User: Which surface of this bacterial DUF2750 domain-containing protein does the nanobody cover?

Target: MSQSGSQAAAFFREVRQSRVVWLVRDNDGMPTHLSADDTRSLPFWSTSARAQRAAKIWGHGLRVESMPLETWRDRELPDYARDGLKIGINWSGSRLVGWDFTPLEVLNRLAAAD

Starting nanobody: EVQLLESGGGEVQPGGSLRLSCAASGFTLSNSMMSWYRQAPGKQREWVSTIYPSGVTPYAESVKGRFTISRDNAKNTLYLQMSSLRAEDTAVYYCAKEYWIKPGSGSGGNGFAYWGQGTLVTVKP

Predicted starting complex, target first:
Amino acid sequence: MSQSGSQAAAFFREVRQSRVVWLVRDNDGMPTHLSADDTRSLPFWSTSARAQRAAKIWGHGLRVESMPLETWRDRELPDYARDGLKIGINWSGSRLVGWDFTPLEVLNRLAAAD
Amino acid sequence: EVQLLESGGGEVQPGGSLRLSCAASGFTLSNSMMSWYRQAPGKQREWVSTIYPSGVTPYAESVKGRFTISRDNAKNTLYLQMSSLRAEDTAVYYCAKEYWIKPGSGSGGNGFAYWGQGTLVTVKP
Repeated sequence: MSQSGSQAAAFFREVRQSRVVWLVRDNDGMPTHLSADDTRSLPFWSTSARAQRAAKIWGHGLRVESMPLETWRDRELPDYARDGLKIGINWSGSRLVGWDFTPLEVLNRLAAAD
Repeated sequence: EVQLLESGGGEVQPGGSLRLSCAASGFTLSNSMMSWYRQAPGKQREWVSTIYPSGVTPYAESVKGRFTISRDNAKNTLYLQMSSLRAEDTAVYYCAKEYWIKPGSGSGGNGFAYWGQGTLVTVKP
């Protein structure tokens, strides 16, 4: 199993338990990553500590925030799907990359446990 | 609005050097994650390097040690210094503003990367 796959599995386990999703942002919004197919990925983290590590790497006024899992699942993910965005899960390392999912794939994984 | 204009491309012999520039307007370049990409004929666009607001600069393995990304904040300009150029570096090079999406403000309708028009680098065989 790749390191990214292990961190992605941890995301779903951890958010089911905590009911909270973490993100990194500034006043302009969130950092993103552009994939080879020109699809943009929005990153989220399952714990504050994971998000804080990413914020340190990116720097410059970024802060860690959270939202309830239900808000993320029921409001945010459908909006991201409408806009053709992907979801980065627990990105790490110096380039801050990891496993990326479509919002539908994330919703399916969350629903499978419910 | 956001505009990016690349320049500095041209023909060069193997082992040569070029510096690409990307003049930015409509935003403060140093507050953004800025990247270089390239696309060779018949291939998908490939990430080359990024500079974060923090100053951290990751590189694709294929260019590490030969290319240097940098910025001049007073001129609002991004650079790519290329050295030890090889035939496989031949491509159109694009600069990009990596897009930020505000949580809770709606979708990523503001969400596409801003790209320049590209500048052609040709390394002769």

Expert: It covers several loops and the neighboring parts of helices and strands, a surface mixing nonpolar and charged side chains with exposed backbone. All structures here are computed models, and the outcomes are predictions drawn from them, not measurements. Numbering is sequential along each chain, with no antibody scheme. Each mutant is compared with the parent sequence, the best design so far.

User: What happens with tryptophan 100 to phenylalanine and serine 107 to glutamate, both in CDR3?

Expert: The calculation favors this mutant, which becomes the parent sequence. Phe100 keeps tryptophan's contacts with target Gly29, Met30, Pro31 and Leu62 and adds Asp26 and Asp28, while position 107 loses its hydrogen bond to target Asp83. The smaller ring may fit this loop better, though neither change is isolated.

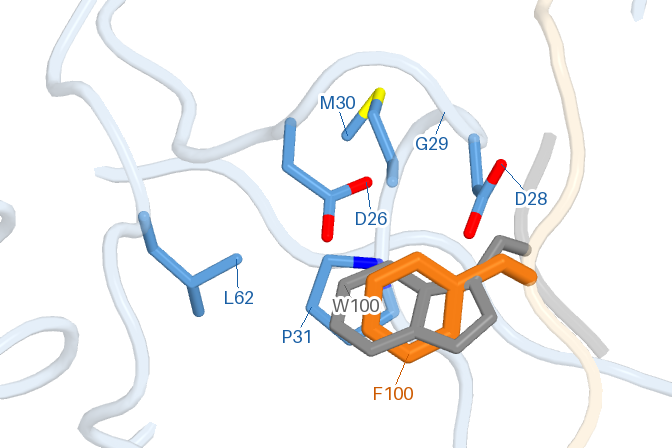
Tryptophan 100 to phenylalanine, with the old side chain gray, the new one orange, and target residues including Asp26, Pro31 and Leu62 blue. Dashes in these pictures mark polar contacts in a single prediction; the text counts only contacts that most of the models share.

User: And tyrosine 52 to arginine with serine 54 to glycine, in CDR2?

Expert: They are strongly disfavored. In the parent sequence, Tyr52 rests against target Ile57, Trp58 and Leu96, and Ser54 hydrogen-bonds to the backbone of Ile57 and Trp58. The mutant cannot be placed reliably, so disruption of that patch is only an inference.

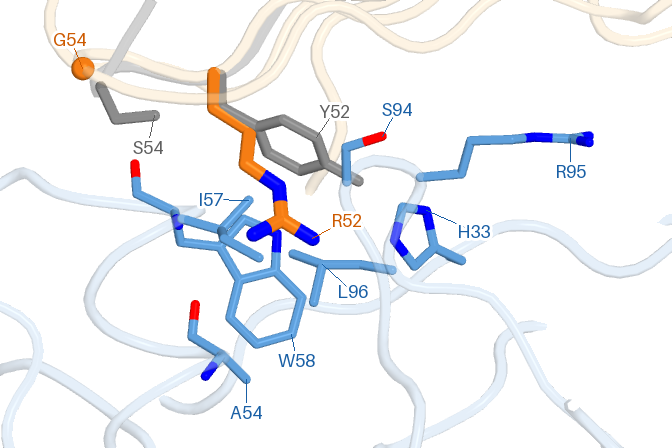
Tyrosine 52 to arginine and serine 54 to glycine, laid onto the earlier pose beside target Ile57, Trp58 and Leu96.

User: What about serine 54 to lysine and valine 56 to threonine?

Expert: The calculation heavily disfavors them and finds no dependable pose. Lysine may be too long for serine's bond to the target Ile57 backbone, and threonine adds polarity where valine touches target Ile57 and Ser94.

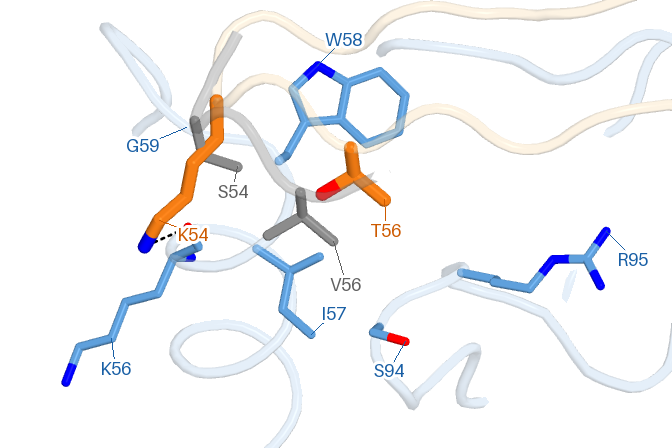
Serine 54 to lysine and valine 56 to threonine, near target Ile57, Trp58 and Ser94.

User: How do tyrosine 99 to alanine and glutamate 107 to aspartate fare?

Expert: They are favored, and both carry forward. Ala99 retains the backbone hydrogen bond to target Thr32 and the contact with Arg40, suggesting the ring is dispensable. Glu107 only grazes target Asp83, and Asp107 has no lasting contact, so the contacts leave the gain unexplained.

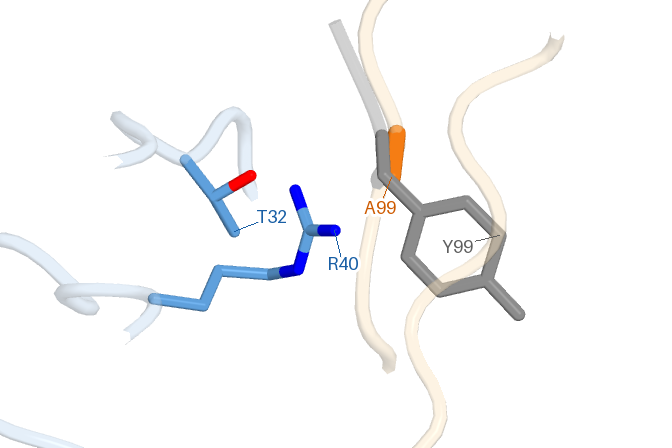
Tyrosine 99 to alanine, beside target Thr32 and Arg40.

User: What of serine 54 to arginine with glycine 109 to isoleucine?

Expert: This mutant is strongly disfavored, and its placement is uncertain. Arginine may crowd the target backbone at Ile57 and Trp58, where serine bonds. Isoleucine adds bulk where CDR3 only brushes target Asp83 and Leu85.

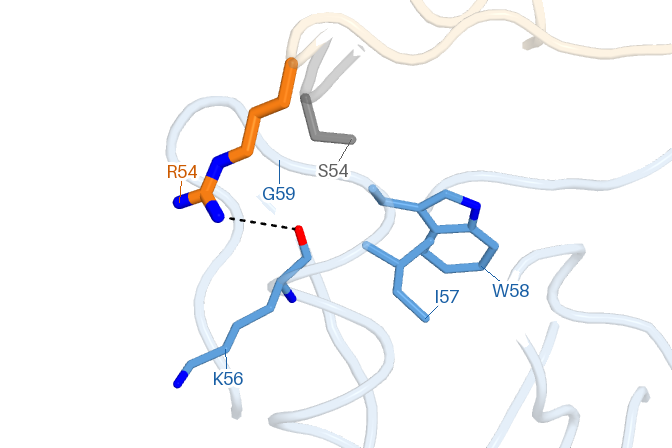
Serine 54 to arginine, against target Lys56 through Gly59.

User: And serine 54 to alanine with proline 103 to serine?

Expert: The pair is disfavored. Ala54 keeps the backbone bond to target Trp58 but lacks the hydroxyl that bonds to Ile57. Position 103 trades packing against target Met30 for hydrogen bonds to Glu76 and Tyr80, which apparently do not cover the losses.

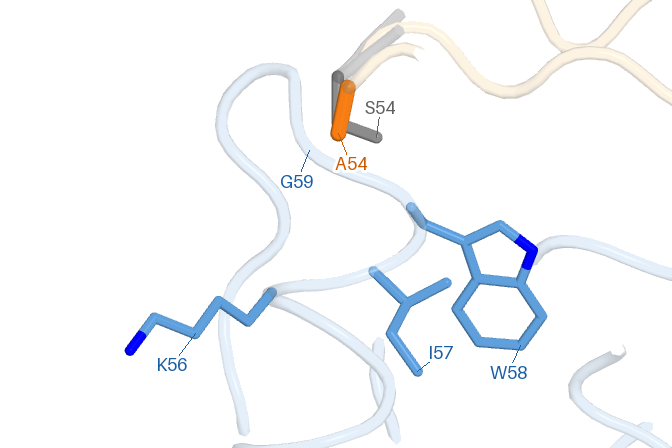
Serine 54 to alanine, beside target Ile57 and Trp58.

User: What comes of tyrosine 52 to lysine and phenylalanine 100 to tyrosine?

Expert: They are disfavored by a wide margin, with no reliable pose. Lysine removes the ring lying against target Ile57, Trp58 and Leu96, while tyrosine adds a hydroxyl where Phe100 meets target Pro31 and Leu62. Either could be responsible.

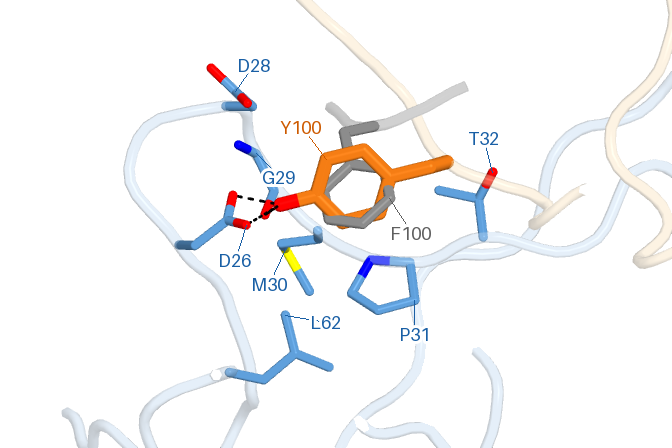
Phenylalanine 100 to tyrosine, near target Asp26, Pro31 and Leu62.

User: How about methionine 33 to glutamate, in CDR1, with phenylalanine 100 to leucine?

Expert: The calculation is about neutral, so the parent sequence stays. Glu33 hydrogen-bonds to target Trp58, which methionine simply leans on, while Leu100 loses the ring's contacts with target Asp26 and Leu62. A gain and a loss may cancel.

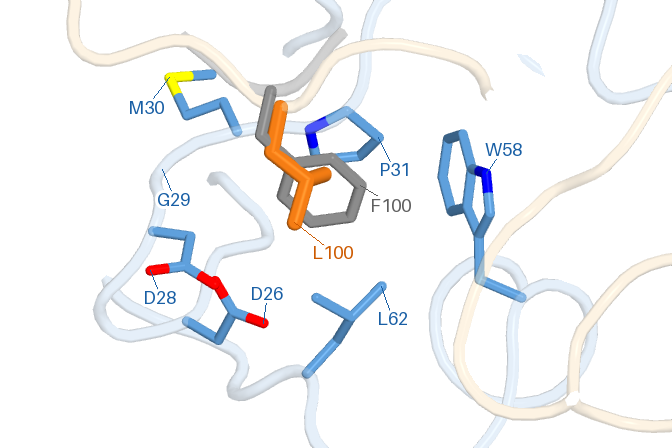
Phenylalanine 100 to leucine, with target Asp26, Met30, Pro31 and Leu62.

User: And methionine 33 to glutamate with alanine 99 to proline?

Expert: This mutant is favored and becomes the parent sequence. Glu33 replaces packing against target Trp58 with hydrogen bonds to His33 and Trp58, whose ring NH groups suit a carboxylate. Pro99 still touches target Arg40 and adds a backbone bond to Thr32, perhaps by stiffening CDR3. Binder Ile101 also exchanges target Arg40 for Leu85. The credit cannot be divided between the changes.

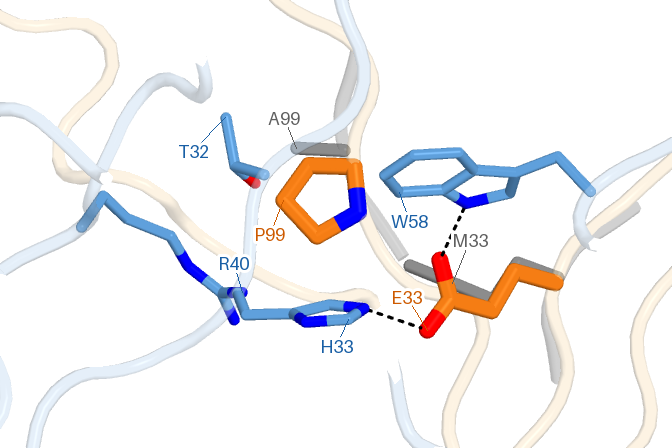
Alanine 99 to proline and methionine 33 to glutamate, with target Thr32, His33, Arg40 and Trp58.

User: What about glutamate 33 to phenylalanine and tyrosine 52 to histidine?

Expert: The calculation strongly disfavors them. Phe33 touches target Pro31, Trp58 and Leu62 but cannot make glutamate's hydrogen bonds. His52 keeps only target Trp58, losing Ile57, Leu96 and the bonds to the Ser94 and Arg95 backbone. Binder Val56 loses its packing too, suggesting that CDR2 loosens.

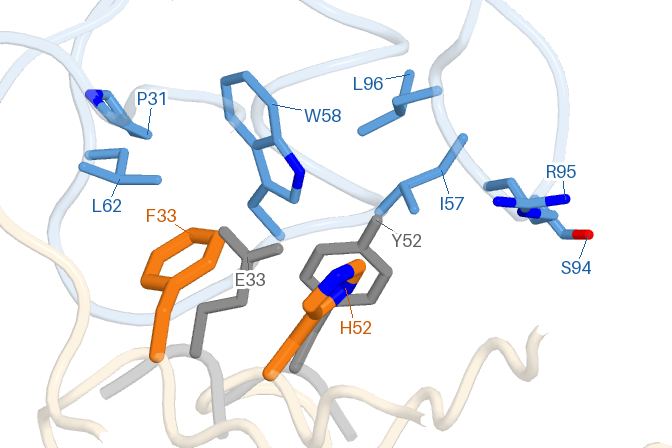
Tyrosine 52 to histidine and glutamate 33 to phenylalanine, near target Pro31, Ile57, Trp58 and Leu96.

User: How do phenylalanine 100 to glycine and lysine 102 to tyrosine do?

Expert: They are heavily disfavored. Glycine gives up the ring's packing for a backbone bond to target Thr32, and position 102 leaves target Asn27 and Asp28 to bond with Met30. The binder shifts, breaking its Glu98 salt bridge to target Arg40 and its Ile101 backbone bond to Met30. The ring plausibly helps hold CDR3 in register.

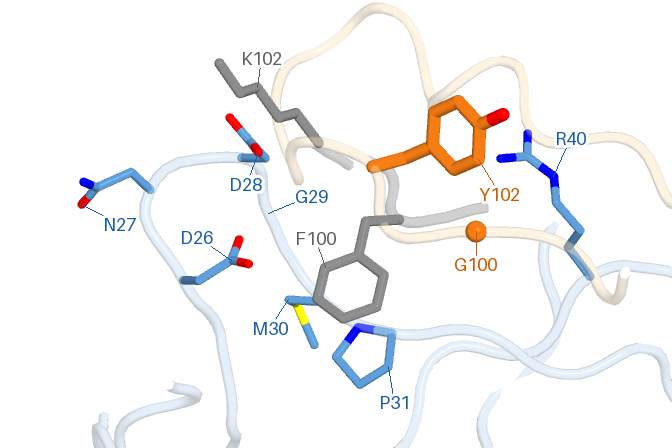
Phenylalanine 100 to glycine and lysine 102 to tyrosine, along target Asp26 through Pro31.

User: And proline 58 to phenylalanine with proline 99 to tyrosine?

Expert: That mutant is strongly disfavored. Phe58 keeps target Ser94 and Arg95 and adds Ile57, but binder Val56 loses Ser94, and Tyr99 lacks proline's added backbone bond to target Thr32. Replacing both prolines may relax useful loop shapes.

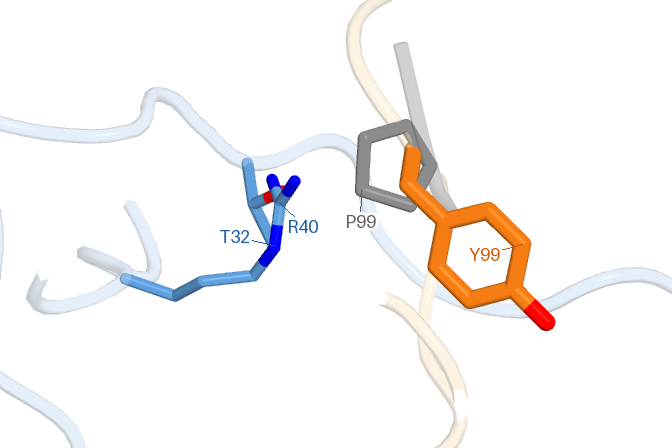
Proline 99 to tyrosine, beside target Thr32 and Arg40.

User: What of proline 58 to glycine and glycine 108 to histidine?

Expert: The calculation disfavors them. Gly58 only skims target Ser94, whereas proline sits against Ser94 and Arg95. His108, like glycine, hardly reaches target Asp83 and Leu85, so it seems to offer no compensation.

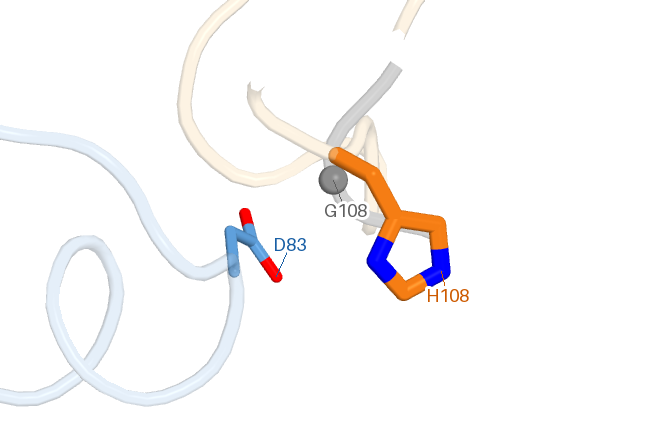
Glycine 108 to histidine, near target Asp83.

User: How about phenylalanine 100 to tryptophan with alanine 113 to serine?

Expert: This pair is disfavored. Tryptophan keeps target Met30, Pro31 and Leu62 but loses Asp26, Asp28 and Gly29. Position 113 merely moves a faint contact from target Arg40 to Leu34. That again suggests phenylalanine fits better, without isolating it.

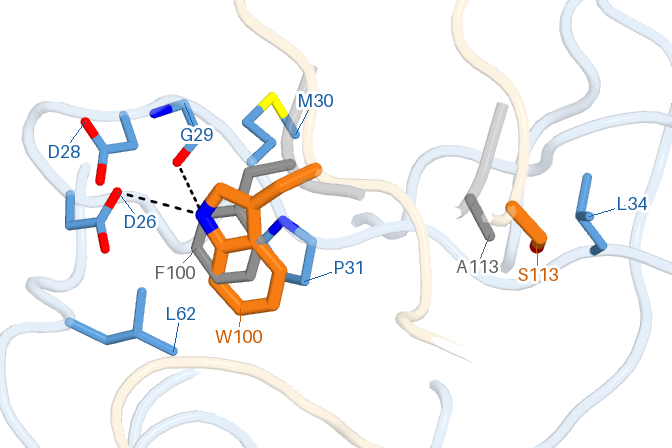
Phenylalanine 100 to tryptophan and alanine 113 to serine, with target Asp28, Pro31, Leu34 and Leu62.

User: And phenylalanine 100 to valine with isoleucine 101 to phenylalanine?

Expert: The mutant comes out disfavored. Val100 makes a backbone bond to target Arg40 but loses the ring's packing, and binder Glu98 loses its salt bridge. Phe101 keeps target Met30, Leu42 and Leu85 and exchanges Thr32 for Tyr80. A ring at 101 apparently does not replace one at 100.

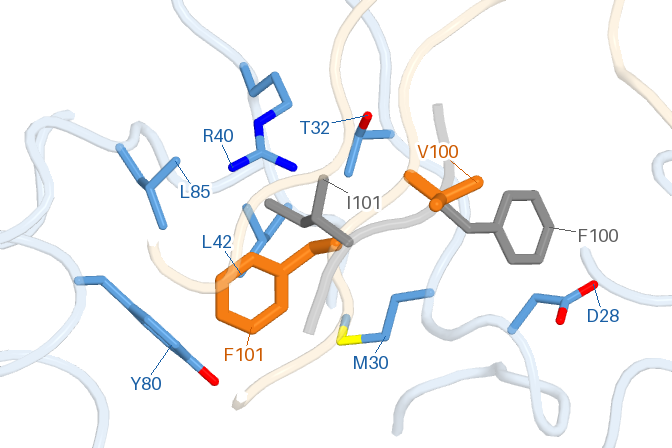
Isoleucine 101 to phenylalanine and phenylalanine 100 to valine, near target Met30, Arg40, Leu42 and Tyr80.

User: What happens with asparagine 31 to glycine, in CDR1, and serine 54 to phenylalanine?

Expert: They are disfavored by a large margin. Gly31 loses the hydrogen bond to target His60. Phe54 replaces serine's bonds with packing against target Ile57, Trp58, Arg95 and Leu96. The binder moves, perhaps to accommodate the ring, and loses its Glu33 hydrogen bonds.

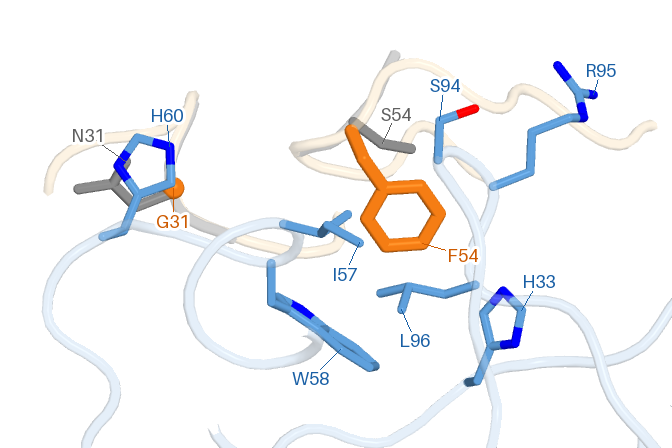
Serine 54 to phenylalanine and asparagine 31 to glycine, with the old binder laid onto the new pose near target Trp58, His60 and Arg95.

User: What about proline 58 to glutamine and lysine 102 to arginine?

Expert: The calculation strongly disfavors them. Gln58 keeps proline's contacts and adds hydrogen bonds to the target backbone at Ser94 and Arg95. Arg102 retains target Asn27 and Asp28 but lies near the positive Arg25. Repulsion and lost proline rigidity may outweigh the new bonds.

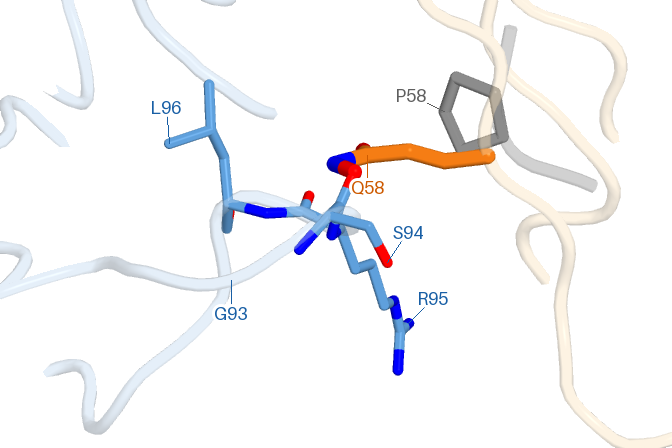
Proline 58 to glutamine, beside target Gly93 through Leu96.

User: And isoleucine 101 to asparagine with lysine 102 to tyrosine?

Expert: This mutant is heavily disfavored. Asn101 loses the packing against target Leu42 and Leu85, and its backbone bond moves from Met30 to Thr32. Position 102 leaves target Asn27 and Asp28 for Trp58 as the pose shifts, and binder Glu33 loses its bonds. A polar amide probably suits the leucine patch poorly.

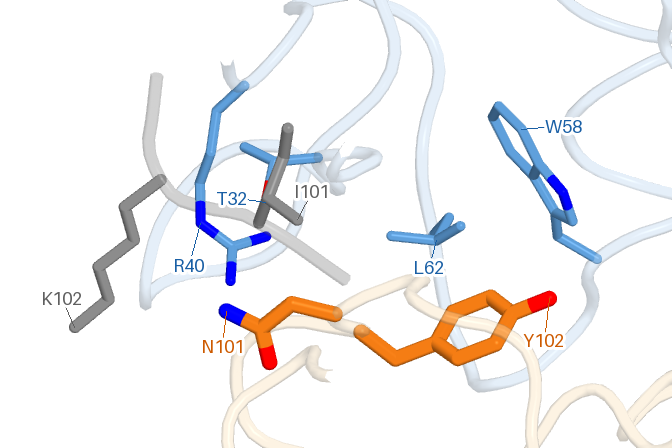
Isoleucine 101 to asparagine and lysine 102 to tyrosine, with the old binder laid onto the new pose near target Thr32 and Trp58.

User: Which design is best overall?

Expert: The calculation favors this sequence by far over the start: EVQLLESGGGEVQPGGSLRLSCAASGFTLSNSEMSWYRQAPGKQREWVSTIYPSGVTPYAESVKGRFTISRDNAKNTLYLQMSSLRAEDTAVYYCAKEPFIKPGSGDGGNGFAYWGQGTLVTVKP

It carries methionine 33 to glutamate, tyrosine 99 to proline, tryptophan 100 to phenylalanine and serine 107 to aspartate. Confidence in its predicted interface is moderate.

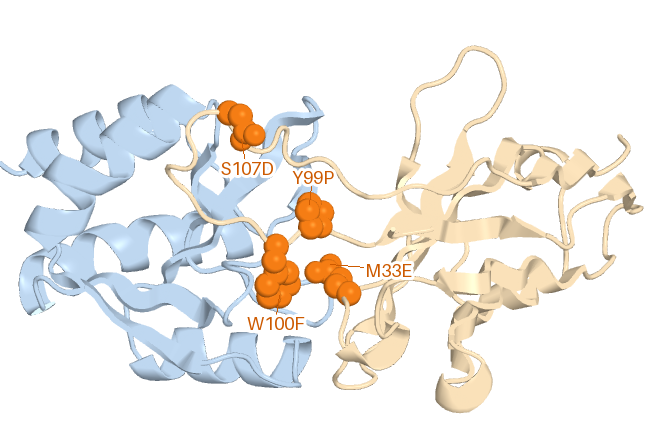
The final complex, with the target pale blue, the binder pale orange and side chains differing from the start as orange spheres.

User: What does this target want from a binder?

Expert: Because the changes come in pairs, individual preferences are inferences. In CDR3, the predictions favor Glu98 pairing with target Arg40, a rigid Pro99 beside Thr32, a phenyl ring at 100 against the loop around Pro31, and a nonpolar Ile101 bonded to the Met30 backbone and touching Leu42 and Leu85. Binder Asp107 has no evident role.

Around target Trp58, they favor a hydrogen-bond acceptor at binder position 33, an aromatic Tyr52 and the small hydroxyl side chain of Ser54, with Pro58 against target Ser94 and Arg95. They disfavor mutants that replace binder Tyr52, Ser54 or Pro58, enlarge or sharply shrink position 100, make 101 polar, or put arginine or tyrosine at 102. New contacts do not appear to pay when they displace the binder from its existing hydrogen bonds.